An aspartate, set where a polar loop enters a helix, marks the edge of a largely hydrophobic site on the target, an RNA helicase sequence from Gammaproteobacteria. The binder is a 68-residue miniprotein.

Target: MDPRLARMVLEAQKHGCVREAMIITSALSIQDPRERPMDKQQASDEKHRRFHDKESDFLAFVNLWNYLGEQQKALSSNQFRRQCRVDFLNYLRVREWQDIYTQLRQVVKELGIPVNSEPAEYREIHIALLTGLLSHIGMKDAEKQEYTGARNARFSIFPRLRVVQETTQVDHGC

Starting binder: DPGREELKVLNFKLYGKRYILIVFRVKEGYLAELYLKIDGEFYQIEEFKAKILQKLIDKIIKYLHENN

Computed backbone of the complex, before any changes:
């Protein structure tokens, strides 16, 4: 398991948001399952609006996770796969997301870390998440700076920020 | 950038505001620049410095908490 994911969970324990942290950090470890095909951007954006959170990008993943759980309870396996296609969600990435979450949950269980059963407070989730994401710098910075290479550097941020304004794109924190 | 090395870039929405946070390694530790999107454009609204990474993180978190 990625030690950066484990670090996030430990930070979340301090803030009572282990459930949300497992959902969000496992989502950040895979390619975004929300697809925006170039020829269907308006249709996909309309479907994805139900997952939107006005306040936080990270809570959008919690909303999507909860929606997927509801769909899986209500639908057969075949119906669920078709529903993902209707919602412009990549089914294999959803399954990968769920697999990573299951791995994290097993580690959490083995460590005896309690998982909150009630939704955690907004501020606590974001303090834990940002602290954990930033703490990754210290885990490898001194010896493996090049490991955070061009992909993590986001060297196109400034040009892409102006382009993002014009094309509307969601950034998932990597 | 001869005096700094980019270590991390985060692009996130928090409390309805779109931020970019860039963290650099510098000679005396760490530097972070925080940008806020205003009317479609990003402007630097704050800068953080610390010798120790955890102290930098604490400053950033405190700022975001206090301004929201």
């Amino acid at each position: 398991m990625d030690p950066r994911l484990a670090r996030m969970v430990l930070e979340a324990q301090k803030h009572g948001c282990v459930r949300e942290a497992m959902i969000i950090t496992s989502a950040l470890s895979i390619q975004d399952p929300r697809e925006r095909p170039m020829d269907k951007q308006q249709a996909s954006d309309e479907k994805h609006r139900r997952f939107h959170d006005k306040e936080s990008d990270f809570l959008a993943f919690v909303n999507l996770w909860n929606y997927l759980g509801e769909q899986q309870k209500a639908l057969s396996s075949n119906q669920f796969r078709r529903q993902c296609r209707v919602d412009f969600l990549n089914y294999l990435r959803v399954r990968e997301w769920q697999d990573i979450y299951t791995q994290l949950r097993q580690v959490v269980k083995e460590l005896g870390i309690p998982v909150n059963s009630e939704p955690a407070e907004y501020r606590e989730i974001h303090i834990a998440l940002l602290t954990g994401l930033l703490s990754h710098i210290g885990m490898k910075d001194a010896e493996k700076q090049e490991y955070t290479g061009a992909r993590n550097a986001r060297f196109s941020i400034f040009p892409r920020l102006r382009v993002v304004q014009e094309t509307t794109q969601v950034d998932h924190g990597c | 950038d001869p005096g700094r090395e980019e270590l991390k870039v985060l692009n996130f929405k928090l409390y309805g505001k779109r931020y970019i946070l860039i963290v650099f390694r510098v000679k005396e530790g760490y530097l972070a620049e925080l940008y806020l999107k205003i009317d479609g454009e990003f402007y630097q609204i704050e800068e953080f410095k610390a010798k120790i990474l955890q102290k930098l993180i604490d400053k950033i978190i405190k700022y975001l908490h206090e301004n929201n």

That aspartate, D57, forms a salt bridge with binder R18. Beside it, the binder's first strand and the following turn hydrogen-bond to the target's D53–D57 stretch, while the binder's strands and helix cover a helical surface running from Y122 to I137. All structures and binding effects here are computed, and however plausible, none has been measured. Each variant is compared with the reference, the best design up to that point.

The first variant is E6→D/L7→M/L10→I, all in the binder's first strand. E6 has no steady contact, while L7 rests on target I137 and L10 on L134. The replacements are predicted to destabilize the complex, and no reliable pose emerges. Hydrophobic character is conserved, so the shape of a leucine may matter, though the aspartate could also be responsible.

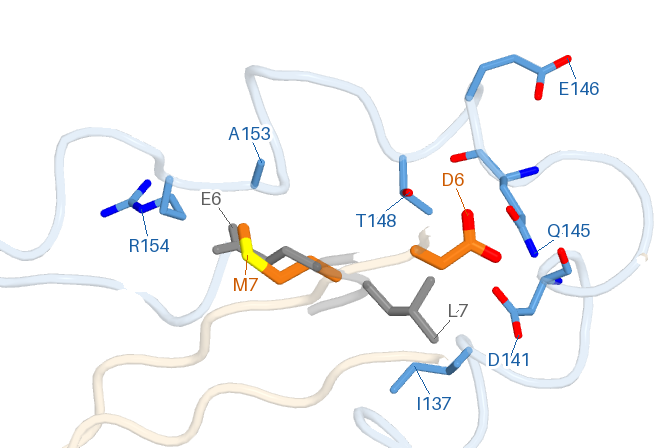
L7→M/E6→D laid onto the earlier pose near target I137 and D141, with old side chains gray, new ones orange and target residues blue. In every panel, a dashed line is a polar contact in that particular model; only those that persist from model to model count as bonds in the text.

In E5→A/E6→D/R18→K, the two glutamates lack steady contacts, and R18, on the second strand, pairs with target D57. The expected outcome is a decline in binding, with the binder's placement uncertain. Lysine keeps the charge but may not reproduce arginine's reach and hydrogen bonding. E6→D, shared with the previous variant, is another suspect.

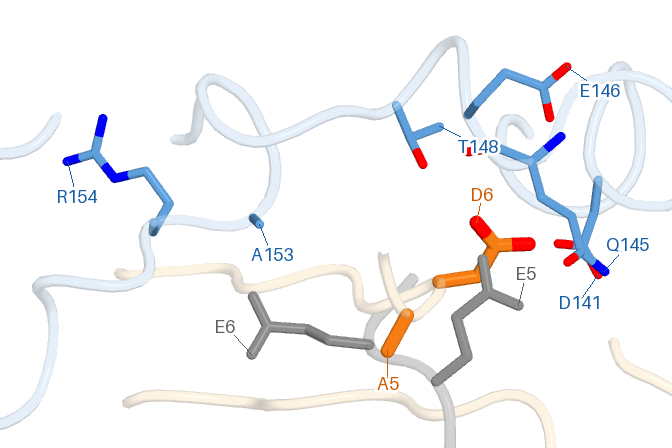
E6→D/E5→A laid onto the earlier pose near target D141, Q145 and R154.

E5→L/L7→R replaces a glutamate with no regular partner and the leucine on target I137. Predicted binding is about level with the reference, which stays. R7 only grazes Y147, but the pose shifts, binder L14 gains a backbone hydrogen bond with E55, and binder L53 meets S135. These gains may offset the lost packing.

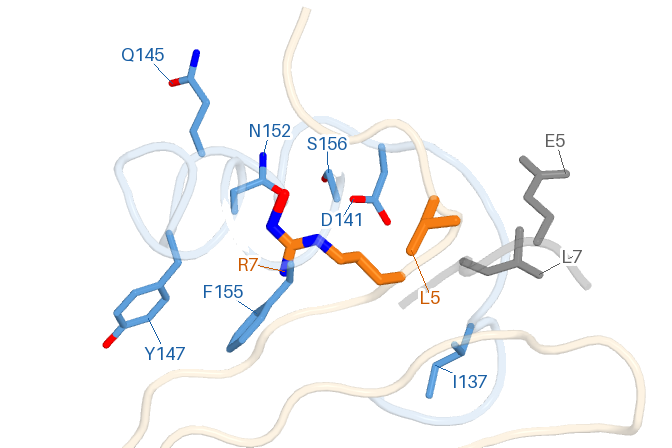
L7→R/E5→L with target I137, D141 and Y147.

F12→R/E41→I removes a ring lying against target F58 and a fourth-strand salt bridge to R162. The modelled complex is greatly destabilized and has no dependable pose. Putting a charge into an aromatic contact is probably costly, but its effect cannot be separated from the loss of the ion pair.

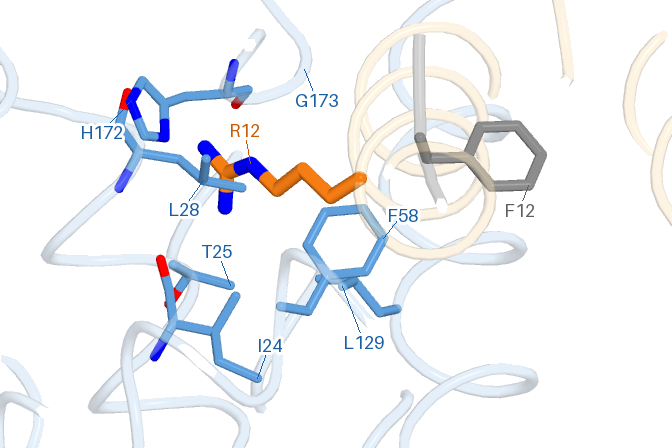
F12→R laid onto the earlier pose near target L28, F58 and L129.

G40→H/I61→Y alters a loop glycine that brushes target Q165 and a helix residue seated on I127 and L130. Binding is predicted to decline, and the binder cannot be placed with confidence. Tyrosine may be too bulky for this aliphatic patch, or the loop may need glycine's flexibility.

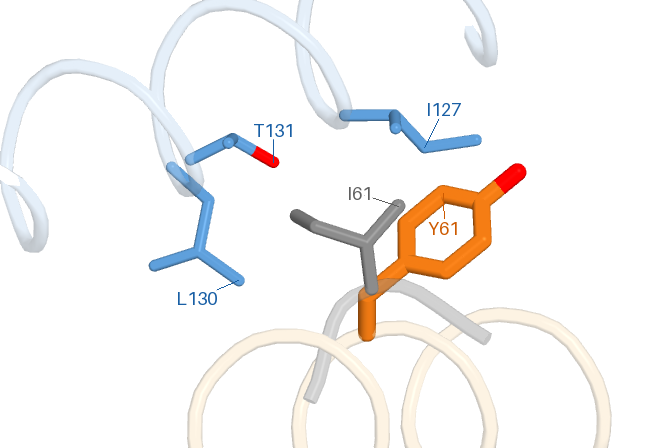
I61→Y with target I127, L130 and T131.

In V9→T/N68→I, the strand valine has no steady contact, and the terminal asparagine hydrogen-bonds through its backbone to target R123. Computed binding rises, and this variant becomes the reference. The pose shifts, but T9 finds no lasting partner and I68 only skims R123, so the contacts do not explain the gain.

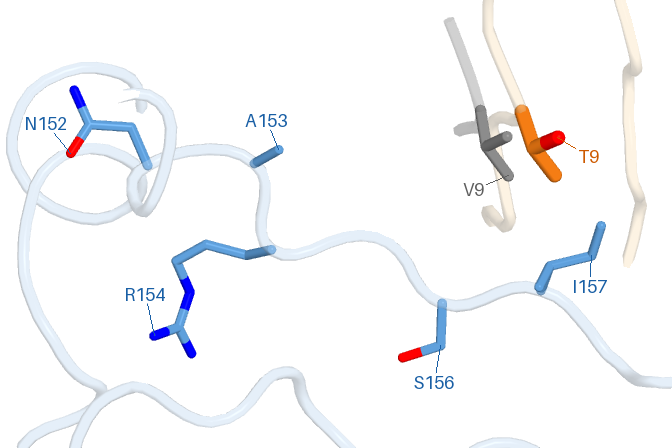
V9→T near target N152, R154 and S156.

K13→G/I57→V shortens two binder side chains. K13 hydrogen-bonds to the backbone of target D53 and K54 and lies along E55 and S56, while binder I57, in the helix, presses on L134. The pair is predicted to destabilize the complex severely, leaving no trustworthy pose. Glycine gives up every side-chain contact and can loosen a strand, which plausibly outweighs the methyl group lost with valine.

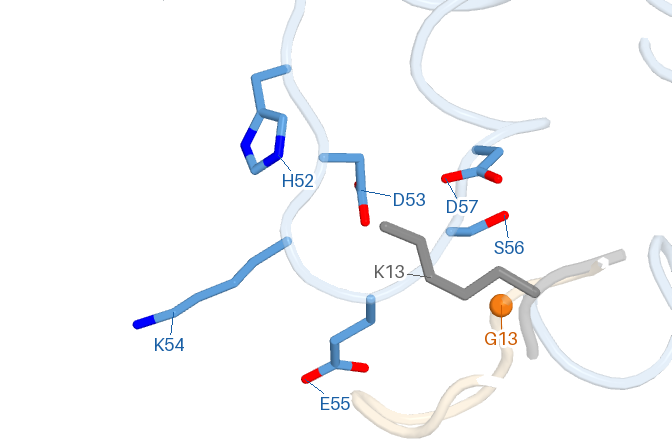
K13→G beside the target stretch from H52 to D57.

N11→R/I60→V changes a strand residue in slight contact with target D57 and a helix residue packed against L134. The modelled outcome is a decline. R11 finds no steady partner and V60 scarcely reaches L134. In the shifted pose, binder Y30 gains a hydrogen bond to D141, but K13 loses its backbone bond to D57. Thinner coverage of L134 may contribute.

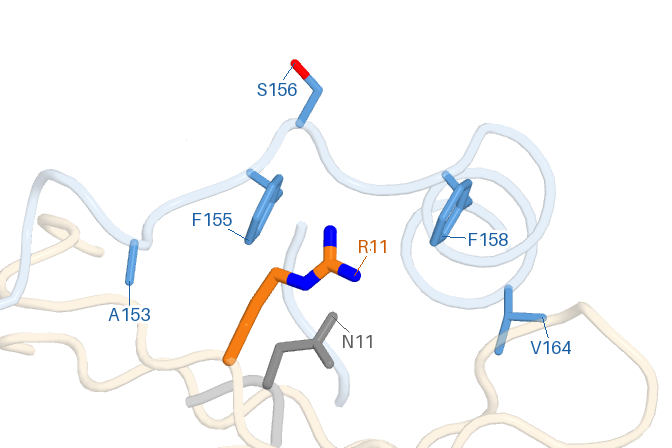
N11→R near target F155, F158 and V164.

L7→I/L14→Q replaces the first-strand leucines on target I137 and H126. Predicted binding falls below the reference. Both new residues keep those partners, but binder F12 loses contact with F58. A polar amide may cover H126 less favorably than leucine, although the isoleucine could share the cost.

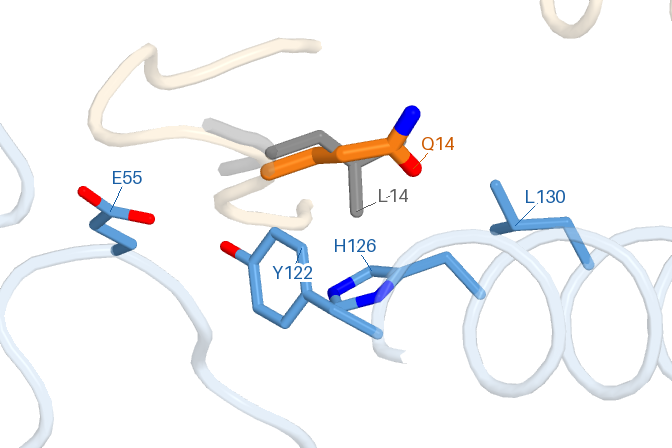
L14→Q with target E55, Y122, H126 and L130.

In L10→A/N11→E/H65→W, L10 covers target L133 and L134, N11 grazes D57, and the helix residue H65 lies on R123 and I127, with a backbone hydrogen bond to R123. The complex is expected to be less stable. As the pose shifts, W65 adds H126 but loses the hydrogen bond, and E11 merely brushes L161. A10 has no steady contact, and F12 leaves F58. Lost strand packing could mask any benefit of the larger ring.

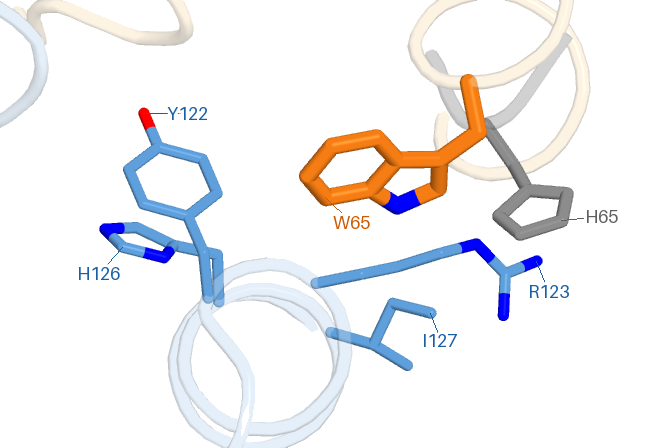
H65→W with target R123, H126 and I127, the old binder laid onto the new pose.

L64→M/H65→F changes neighbors in the helix, a leucine just touching target L130 and the histidine on R123 and I127. The predicted outcome is a large improvement, and both replacements enter the reference. The pose adjusts so that F65 spans R123, H126, I127 and L130, and binder K13 packs against K54. M64 has no steady contact, which suggests, without isolating it, that the nonpolar ring suits this patch better than histidine.

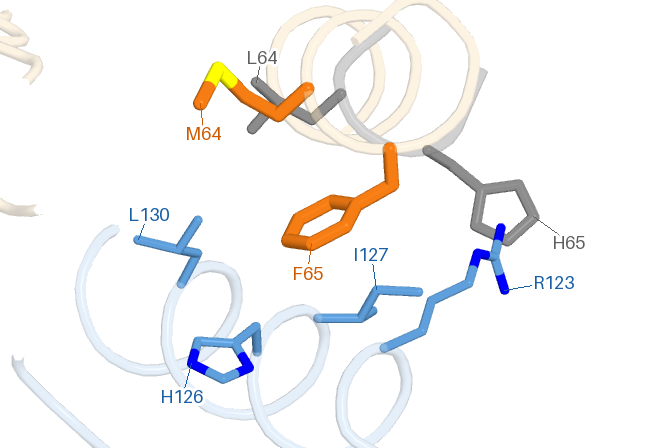
H65→F/L64→M with target R123, H126, I127 and L130.

I52→T/I68→N makes two binder loop residues polar, neither of which holds a steady contact in the reference. Computed binding is essentially flat, and the variant is not kept. The pose moves, but both positions remain free of the target, consistent with a minor role.

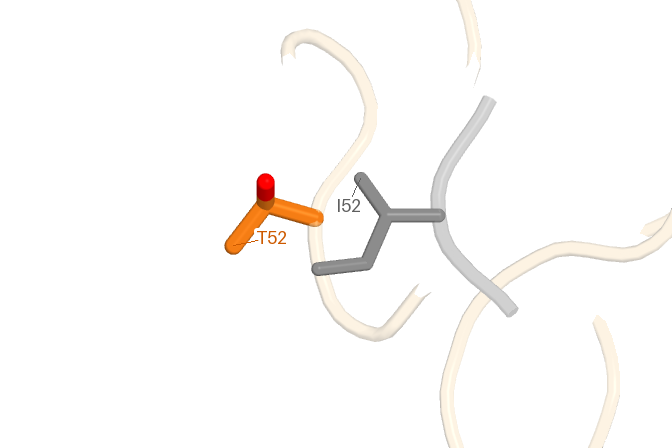
I52→T, with no target residue close enough to be drawn.

T9→D/N11→R/G16→E introduces three charges. T9 has no steady partner, N11 lightly touches target D57 and several residues from Q169 to G173, and G16 shares a backbone hydrogen bond with E55. The complex is predicted to be strongly destabilized, with no well-defined pose. Glutamate could strain the turn and repel the acidic target loop, though N11→R has also appeared in another weakened variant.

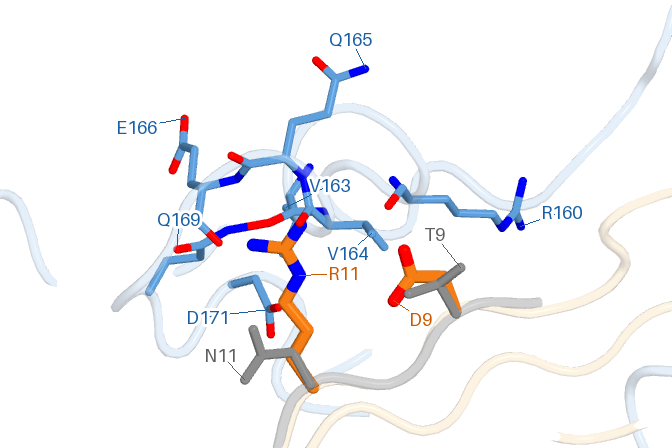
N11→R/T9→D laid onto the earlier pose near target R160, Q169 and D171.

L7→I/T9→A/R18→Q alters the leucine on target I137, the uncontacted threonine and the arginine paired with D57. The expected outcome is a steep decline. In a shifted pose, I7 still meets I137, A9 packs and backbone-bonds with Y147, and binder K8 bonds to the L133 backbone. However, Q18 has no steady contact, and K13 loses its bond to D53 and its backbone pairing with D57. The salt bridge may help hold this whole edge in register.

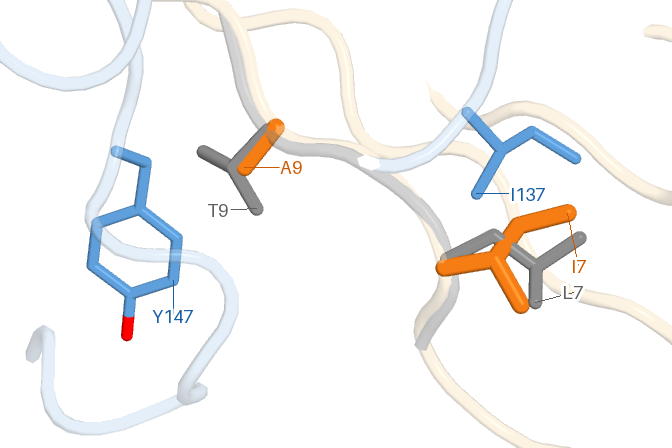
T9→A/L7→I with target I137 and Y147, the old binder laid onto the new pose.

V26→T/M64→L/I68→N changes a loop valine and restores two starting residues, at positions that all lack steady contacts. Predicted binding rises, and the variant becomes the reference. After a shift in pose, T26 remains free, while L64 lightly touches target L130 and N68 grazes R123. Such faint contacts offer little explanation, but the methionine is apparently dispensable.

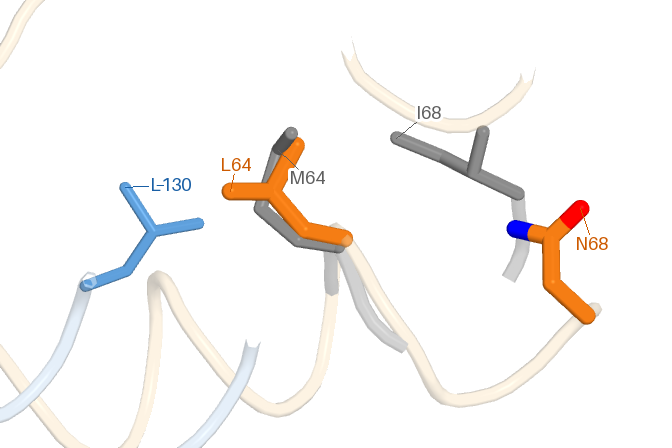
I68→N/M64→L near target L130, the old binder laid onto the new pose.

This last variant is the best overall. It differs from the start by V9→T/V26→T/H65→F and is predicted to bind far better, with a confidently modelled interface.

Final binder: DPGREELKTLNFKLYGKRYILIVFRTKEGYLAELYLKIDGEFYQIEEFKAKILQKLIDKIIKYLFENN

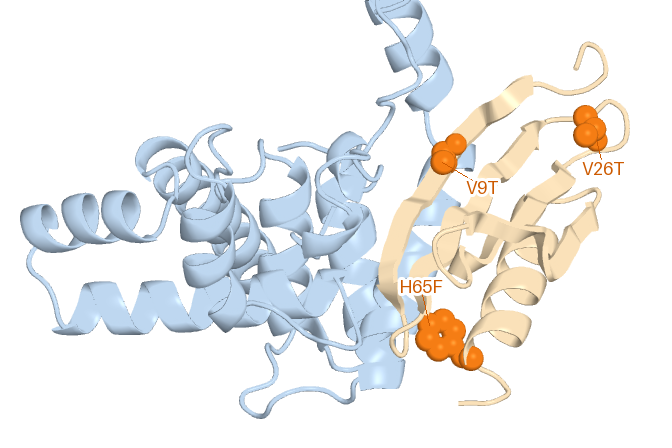
The whole final complex, with the target pale blue, the binder pale orange and side chains that differ from the start as orange spheres.

The predictions favor a binder that pairs a polar anchor with broad hydrophobic coverage, although every variant combines replacements and individual preferences remain inferences. At the acidic edge, they favor arginine at binder position 18 for target D57, lysine at 13 for the backbone of D53 and K54, and a Y15–G16 turn whose backbone bonds to E55.

On the helical surface, they favor aliphatic side chains: binder L10, L21, I57 and I60 around target L134, binder I61 on I127 and L130, and binder L7, V23 and L53 around I137, with position 7 showing some tolerance. Binder F12 covers target F58 and L130, and L14 covers Y122 and H126. Phenylalanine at 65, spanning target R123, H126, I127 and L130, accompanies the largest predicted gain.

The changes to avoid are those seen in variants with weaker predicted binding: shortening or neutralizing K13 or R18, trimming the side chains over target L134, enlarging I61, making F12 or L14 polar, and placing a charge at binder position 11 or 16.